# Designing a minibinder for a Sneathiella DUF427 protein

The target is a DUF427 domain-containing protein from Sneathiella, possibly a single domain of it.

Target sequence: MQSAPGFTNNPAHKIVISLSSKRCHIFCDDQLIASTENALELDESGYATRYYIPLSDCTQSFFVPSDHTTYCPFKGHARYWSLMVGGRKIKNAVWGYDAPFNECAALKDHVCFYTELEGFDLRAD

Starting binder, 71 residues: MKLKYDEDNELSDKLREAEDEEDIIKILDEYLKKGEYFEMSYDSDEDILYVDVYSEKEGETRYVFEFTPNP

Modelled complex:
């Protein structure tokens, strides 16, 4: 595990990860793709809350591995999946951190859905 | 890895020397000013590595670089 280098120049940047008290359900094209009582809420400076879902609580048969990747100097390298739902491929709709930096270690084994894309319905009760 | 032509500035000159993603990270970690950060994204369909530099105060992109990681 490594410390995030991004905080060196941005010590006031905040990321807070907490266990959500809400039940989270994610639908895409009316298919339930994730359902959990163990979501994490990630709150980051300048961004709306993201829900990170245990990968084990996702219906992984919808997931198609992607070669798309990103790097965040606060979280680490993200790997991506596309979703295949009812014959529709939604490119790079899911991401996760296999080796998150120490400050975001809780994200390991969780994924986040790009729920702003067409067809998604995130319900957090 | 090869920086696609962009603007002539000190950061571009340094980034042209990068041989891999690790070099890009090192260069940006040393060069960027307080309140700036970067993100990278690799688009495998285009075979382009995008590097976006943001100002946290403004919340807007200051620089965008594109690399061909497998020229």
């Amino acid at each position: 595990m490594q410390s995030a280098p991004g905080f060196t120049n941005n010590p006031a940047h905040k990321i807070v990860i907490s266990l959500s008290s809400k039940r989270c359900h994610i639908f895409c094209d009316d298919q339930l793709i994730a359902s959990t009582e163990n979501a994490l809420e990630l709150d980051e400076s300048g961004y709306a809350t993201r829900y990170y879902i245990p990968l084990s609580d996702c219906t992984q048969s919808f997931f198609v591995p992607s070669d798309h990747t990103t790097y965040c100097p606060f979280k680490g390298h993200a790997r991506y999946w596309s979703l295949m739902v009812g014959g529709r491929k939604i490119k790079n709709a899911v991401w996760g951190y296999d080796a998150p930096f120490n400050e975001c270690a809780a994200l390991k084994d969780h994924v986040c859905f790009y729920t702003e894309l067409e067809g998604f319905d995130l319900r957090a009760d | 890895m090869k920086l696609k032509y962009d603007e002539d500035n000190e950061l571009s000159d340094k980034l042209r020397e990068a041989e891999d993603e690790e070099d890009i990270i090192k260069i940006l970690d040393e060069y960027l000013k307080k309140g700036e950060y970067f993100e990278m994204s690799y688009d495998s369909d285009e075979d382009i590595l995008y590097v976006d530099v943001y100002s946290e105060k403004e919340g807007e992109t200051r620089y965008v670089f594109e690399f061909t990681p497998n020229p």

The site centers on the target's T69–Y71 strand and nearby residues, including D67, H68, F74, N9, N10 and K91. The binder's second strand pairs with this strand through backbone hydrogen bonds.

All structures and binding changes here are computed, not measured. Each variant is compared with the parent, the best design so far.

## 1. F38L

Binder F38, in the second strand, rests against target Y71. F38L yields a binder predicted to grip the target far less firmly than the parent. No reliable bound arrangement emerges. Leucine is hydrophobic too, but probably cannot replace the broad, flat ring.

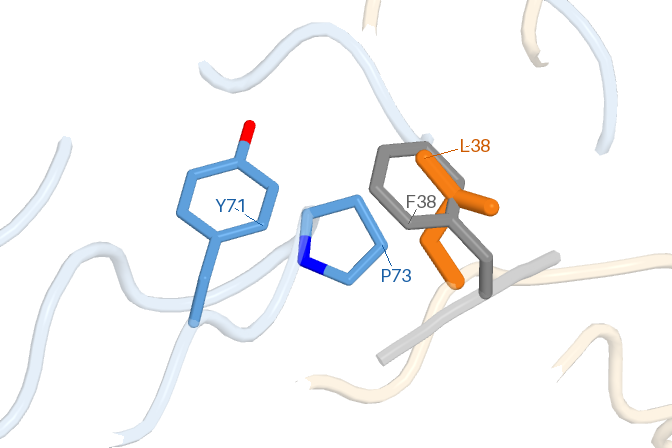
F38L near target Y71 and P73, laid onto the parent's pose, with the old side chain gray, the new one orange and target residues blue. In every panel, a dashed line is a polar contact in that particular model; only those that persist from model to model count as bonds in the text.

## 2. K34G+E36R

Binder loop residue K34 grazes target N9, while the backbone of E36 hydrogen-bonds to target N10. The takeaway for K34G+E36R is that predicted binding deteriorates sharply. The binder finds no convincing placement. Either glycine's flexibility or the charge reversal could disturb this stretch.

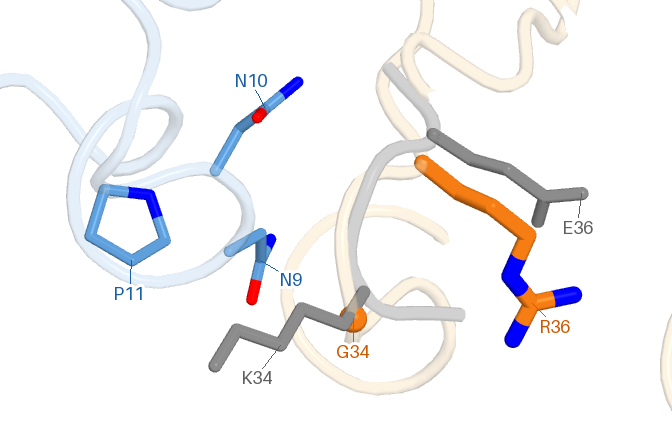
K34G+E36R beside target N9, N10 and P11.

## 3. F38W

This substitution enlarges the binder ring that meets target Y71. The modeled complex suggests that F38W greatly loosens binding. Its geometry is uncertain. Since leucine also fares badly, the position seems to need phenylalanine's particular size and shape.

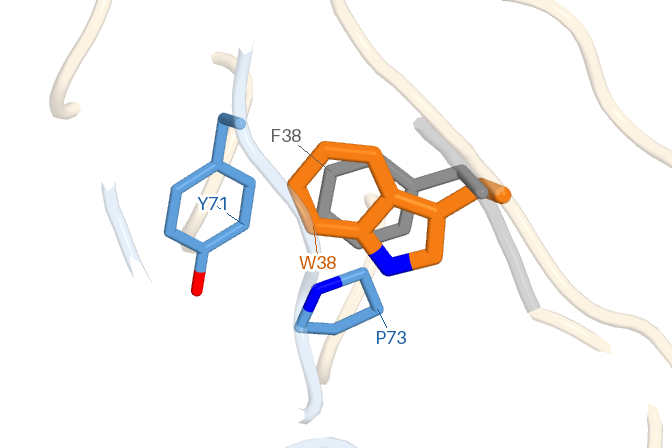
F38W near target Y71 and P73.

## 4. Y37A+Y42F

Binder Y37 lies against target F74, and Y42 makes backbone hydrogen bonds to target H68 and T69. All told, the Y37A+Y42F variant is predicted to bind much more weakly. It has no dependable docking. Losing a whole ring at 37 looks more disruptive than losing a hydroxyl at 42, but neither is tested alone.

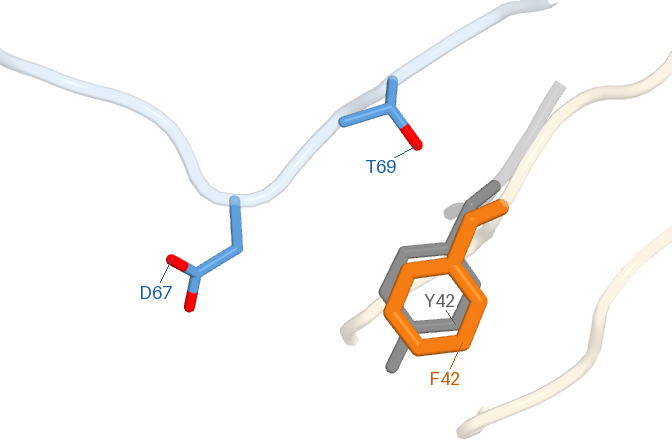
Y42F beside target D67 and T69.

## 5. K33Q+D45S

Binder K33 brushes target N9, and D45, in the loop after the second strand, forms a salt bridge with target K91. Computed for K33Q+D45S: far weaker binding. The complex is poorly defined. Serine cannot keep the salt bridge, a plausible cause, though K33Q may contribute.

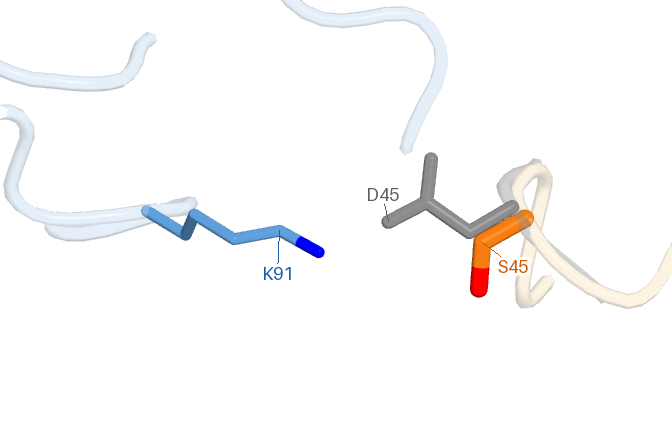
D45S near target K91.

## 6. K34L+D43E

Binder K34 and D43 only skim target N9 and H68, respectively. K34L+D43E yields a binder predicted to grip more firmly than the parent. L34 now nestles against N9, and E43 against H68. Leucine's branched surface and glutamate's extra reach may each fill a gap, though their effects cannot be separated. This variant becomes the parent.

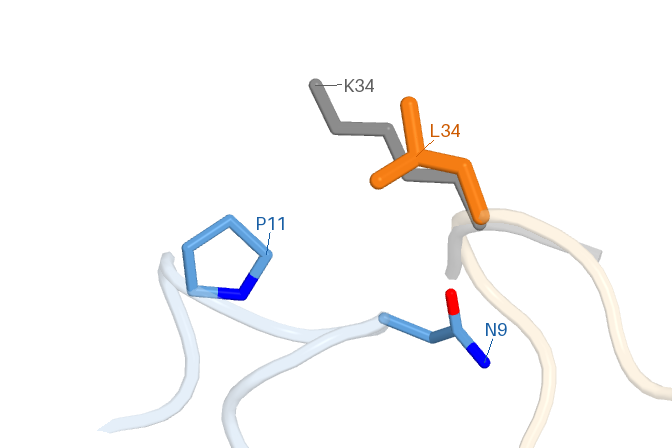
K34L beside target N9 and P11.

## 7. E36Y

Binder E36 holds target N10 through its backbone. For E36Y, the takeaway is that predicted binding deteriorates severely. No trustworthy complex forms. Tyrosine has the same backbone groups, so the contact does not explain the loss. Both replacements tried here remove a negative charge and add bulk, and either might matter.

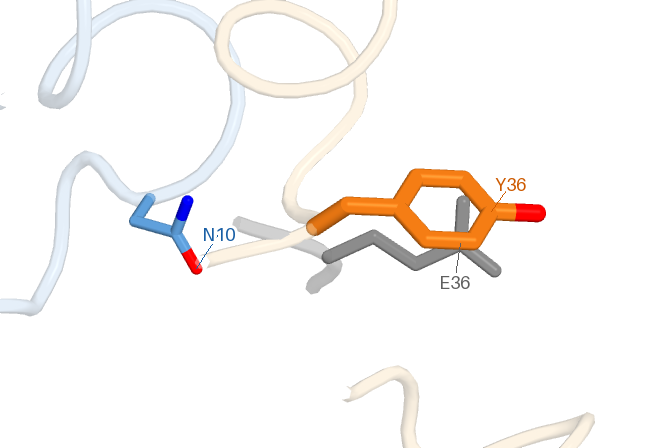
E36Y near target N10, laid onto the parent's pose.

## 8. I25M

Binder I25, on the second helix, leans on target Y71. The modeled complex suggests that I25M leaves binding about the same. M25 keeps that contact, and binder S41 settles closer against target T70. A flexible hydrophobic chain apparently serves as well as a branched one. The parent keeps I25.

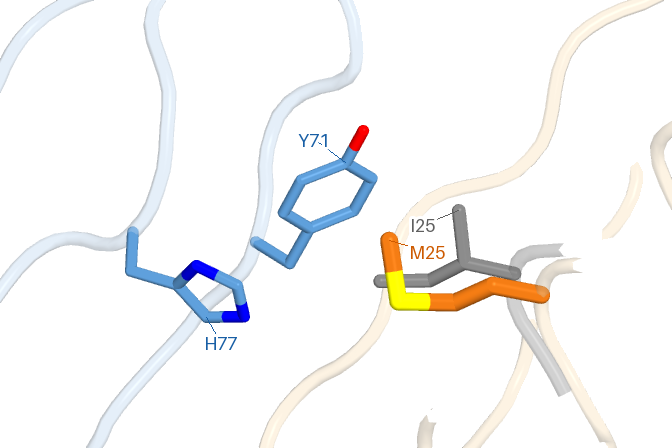
I25M near target Y71 and H77.

## 9. L34R+E43R

Binder L34 sits against target N9, and E43 against H68. All told, the L34R+E43R variant is expected to bind much more weakly. R34 shifts to target P11, while R43 hardly reaches H68. Both earlier contacts fade, suggesting that long, positive side chains suit at least one position poorly.

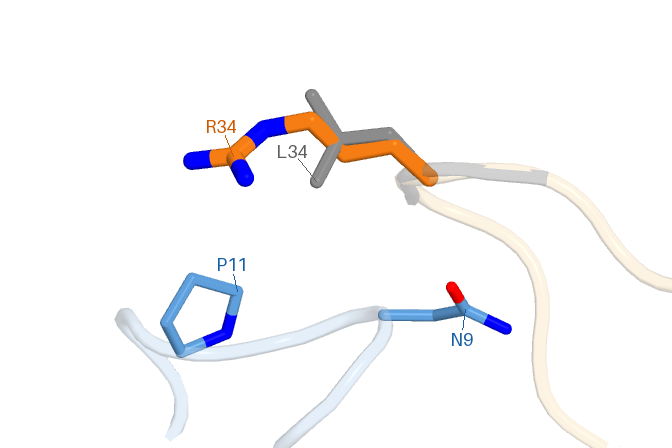
L34R beside target N9 and P11.

## 10. S41E

Binder S41, in the second strand, has only glancing contact with target H68, T69 and T70. Computed for S41E: tighter binding. E41 hydrogen-bonds to H68 and lies against both H68 and T70. Glutamate probably supplies the reach serine lacks, with a carboxylate suited to the histidine ring. The substitution is carried forward into the new parent.

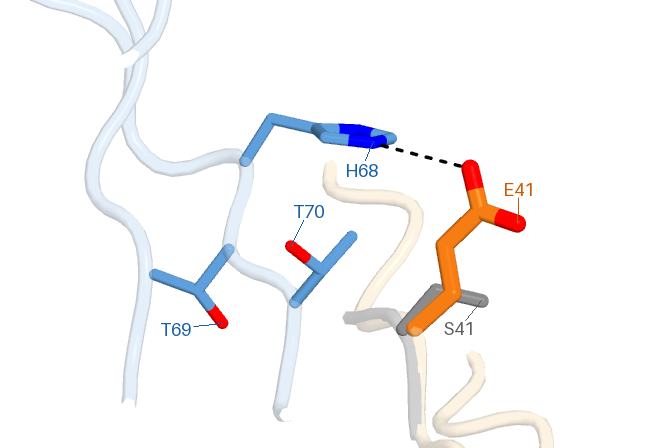
S41E beside target H68, T69 and T70.

## 11. F38P

Binder F38 still contacts target Y71 in this parent. F38P yields a binder predicted to grip far less firmly. Its position on the target is unresolved. Proline removes the aromatic ring and a backbone hydrogen-bond donor, so it likely harms both the Y71 contact and the strand.

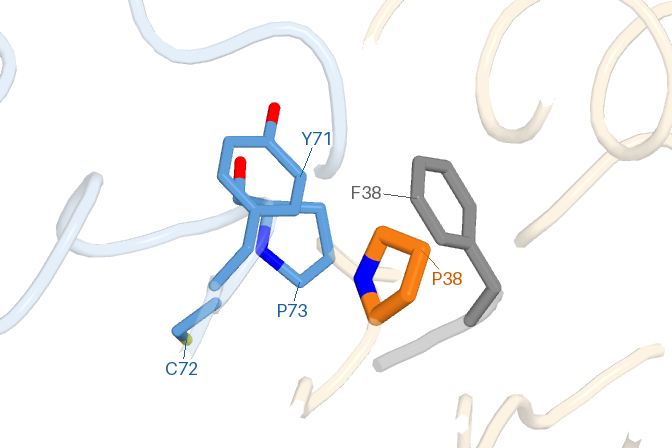
F38P near target Y71, C72 and P73, laid onto the parent's pose.

## 12. K33Y+Y37F

Binder K33 grazes target N9, and Y37 rests against target N10 and F74. The takeaway for K33Y+Y37F is that predicted binding deteriorates. Y33 still only grazes N9, and F37 keeps both partners, so the contacts leave the decline unexplained. The missing hydroxyl or the replaced lysine could be responsible.

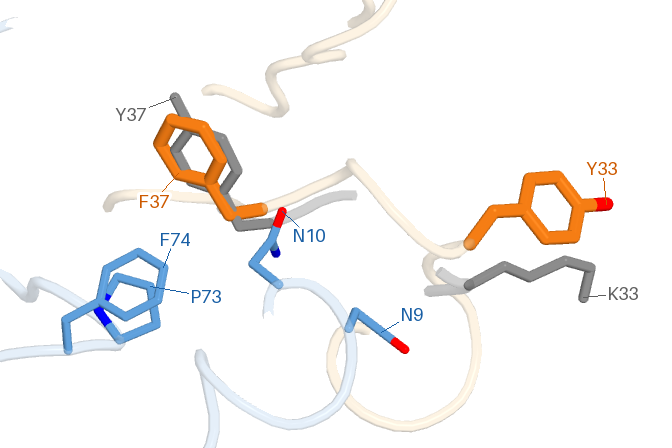
K33Y+Y37F near target N9, N10, P73 and F74.

## 13. E56N

Binder loop residue E56 hydrogen-bonds to target H13 in the starting design, but in this parent it just brushes N10. The modeled complex suggests that E56N makes little difference to binding. N56 brushes N10 too, so the charge seems dispensable at this edge. The parent stays.

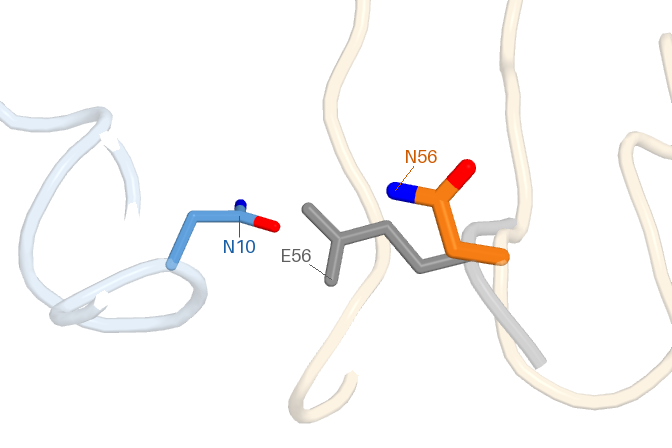
E56N near target N10.

## 14. D29S

Binder D29, on the second helix, makes faint contact with target P5. All told, the D29S variant is predicted to bind far more weakly. No credible bound arrangement appears. So light a contact cannot explain this; aspartate may instead support the binder's own structure or charge balance.

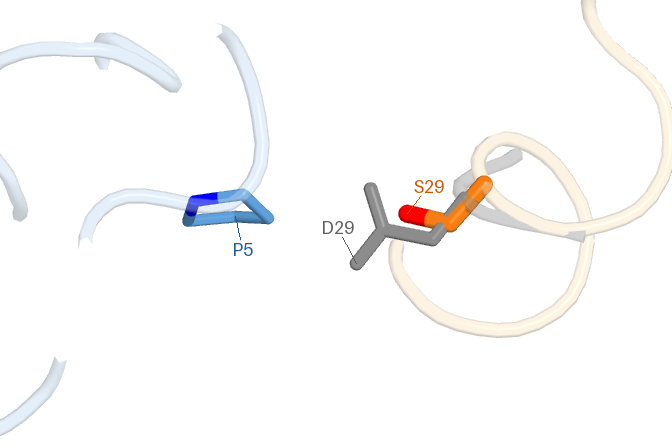
D29S near target P5, laid onto the parent's pose.

## 15. L34E+S44P

Binder L34 lies against target N9, and loop residue S44 against target D67. Computed for L34E+S44P: weaker binding. P44 contacts both D67 and H68, but E34 only skims N9. Binder Y37 also loses its contact with N10, and Y42 no longer rests against D67. A charged residue at 34 or a stiffer loop may shift the strand.

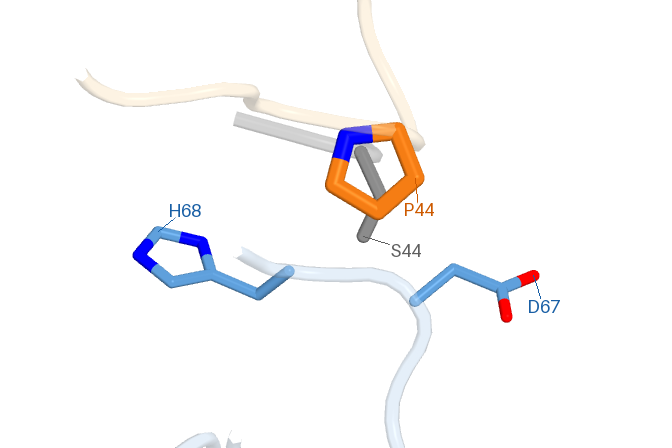
S44P beside target D67 and H68.

## 16. M40W+E56P

Binder M40 touches target Y71 and pairs with its backbone, while E56 brushes target N10. M40W+E56P yields a binder predicted to grip less firmly than the parent. W40 keeps both Y71 interactions and adds T70, while P56 has no lasting target contact. Tryptophan may crowd the interface, or proline may strain its loop.

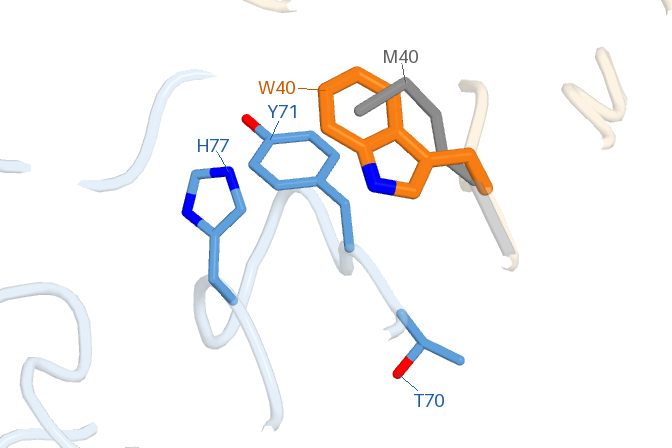
M40W near target T70, Y71 and H77.

## The resulting design

The best design is variant 10, carrying K34L+S41E+D43E. It is predicted to bind far better than the starting binder, with a confidently modeled interface.

Final sequence: MKLKYDEDNELSDKLREAEDEEDIIKILDEYLKLGEYFEMEYESDEDILYVDVYSEKEGETRYVFEFTPNP

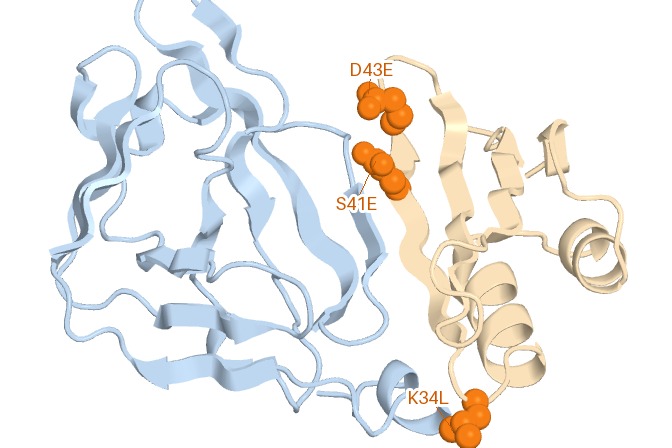
The final complex, with the target pale blue, the binder pale orange and side chains that differ from the start as orange spheres.

## What this target wants

The predictions favor a binder strand paired through M40 and Y42 with target Y71 and T69, plus backbone hydrogen bonds from L32, G35 and E36 to target N9 and N10. Target Y71 wants hydrophobic cover: phenylalanine at binder 38, methionine at 40, and isoleucine or methionine at 25.

Glutamate at binder 41, reaching target H68, is the one predicted gain from a single substitution. L34 and E43 are favored as a pair, although E43 is not among the final design's main contacts. Keep Y37 against target F74 and D45 opposite target K91, bearing in mind that both are only changed alongside other residues.

The predictions argue against leucine, tryptophan or proline at binder 38, tyrosine at 36, serine at 29, and arginines at 34 and 43 together. The variants with proline at 44 or 56 also lose predicted binding, though each carries a second substitution. Light contact does not make a position safe to change: E56 accepts asparagine, while D29 does not tolerate serine.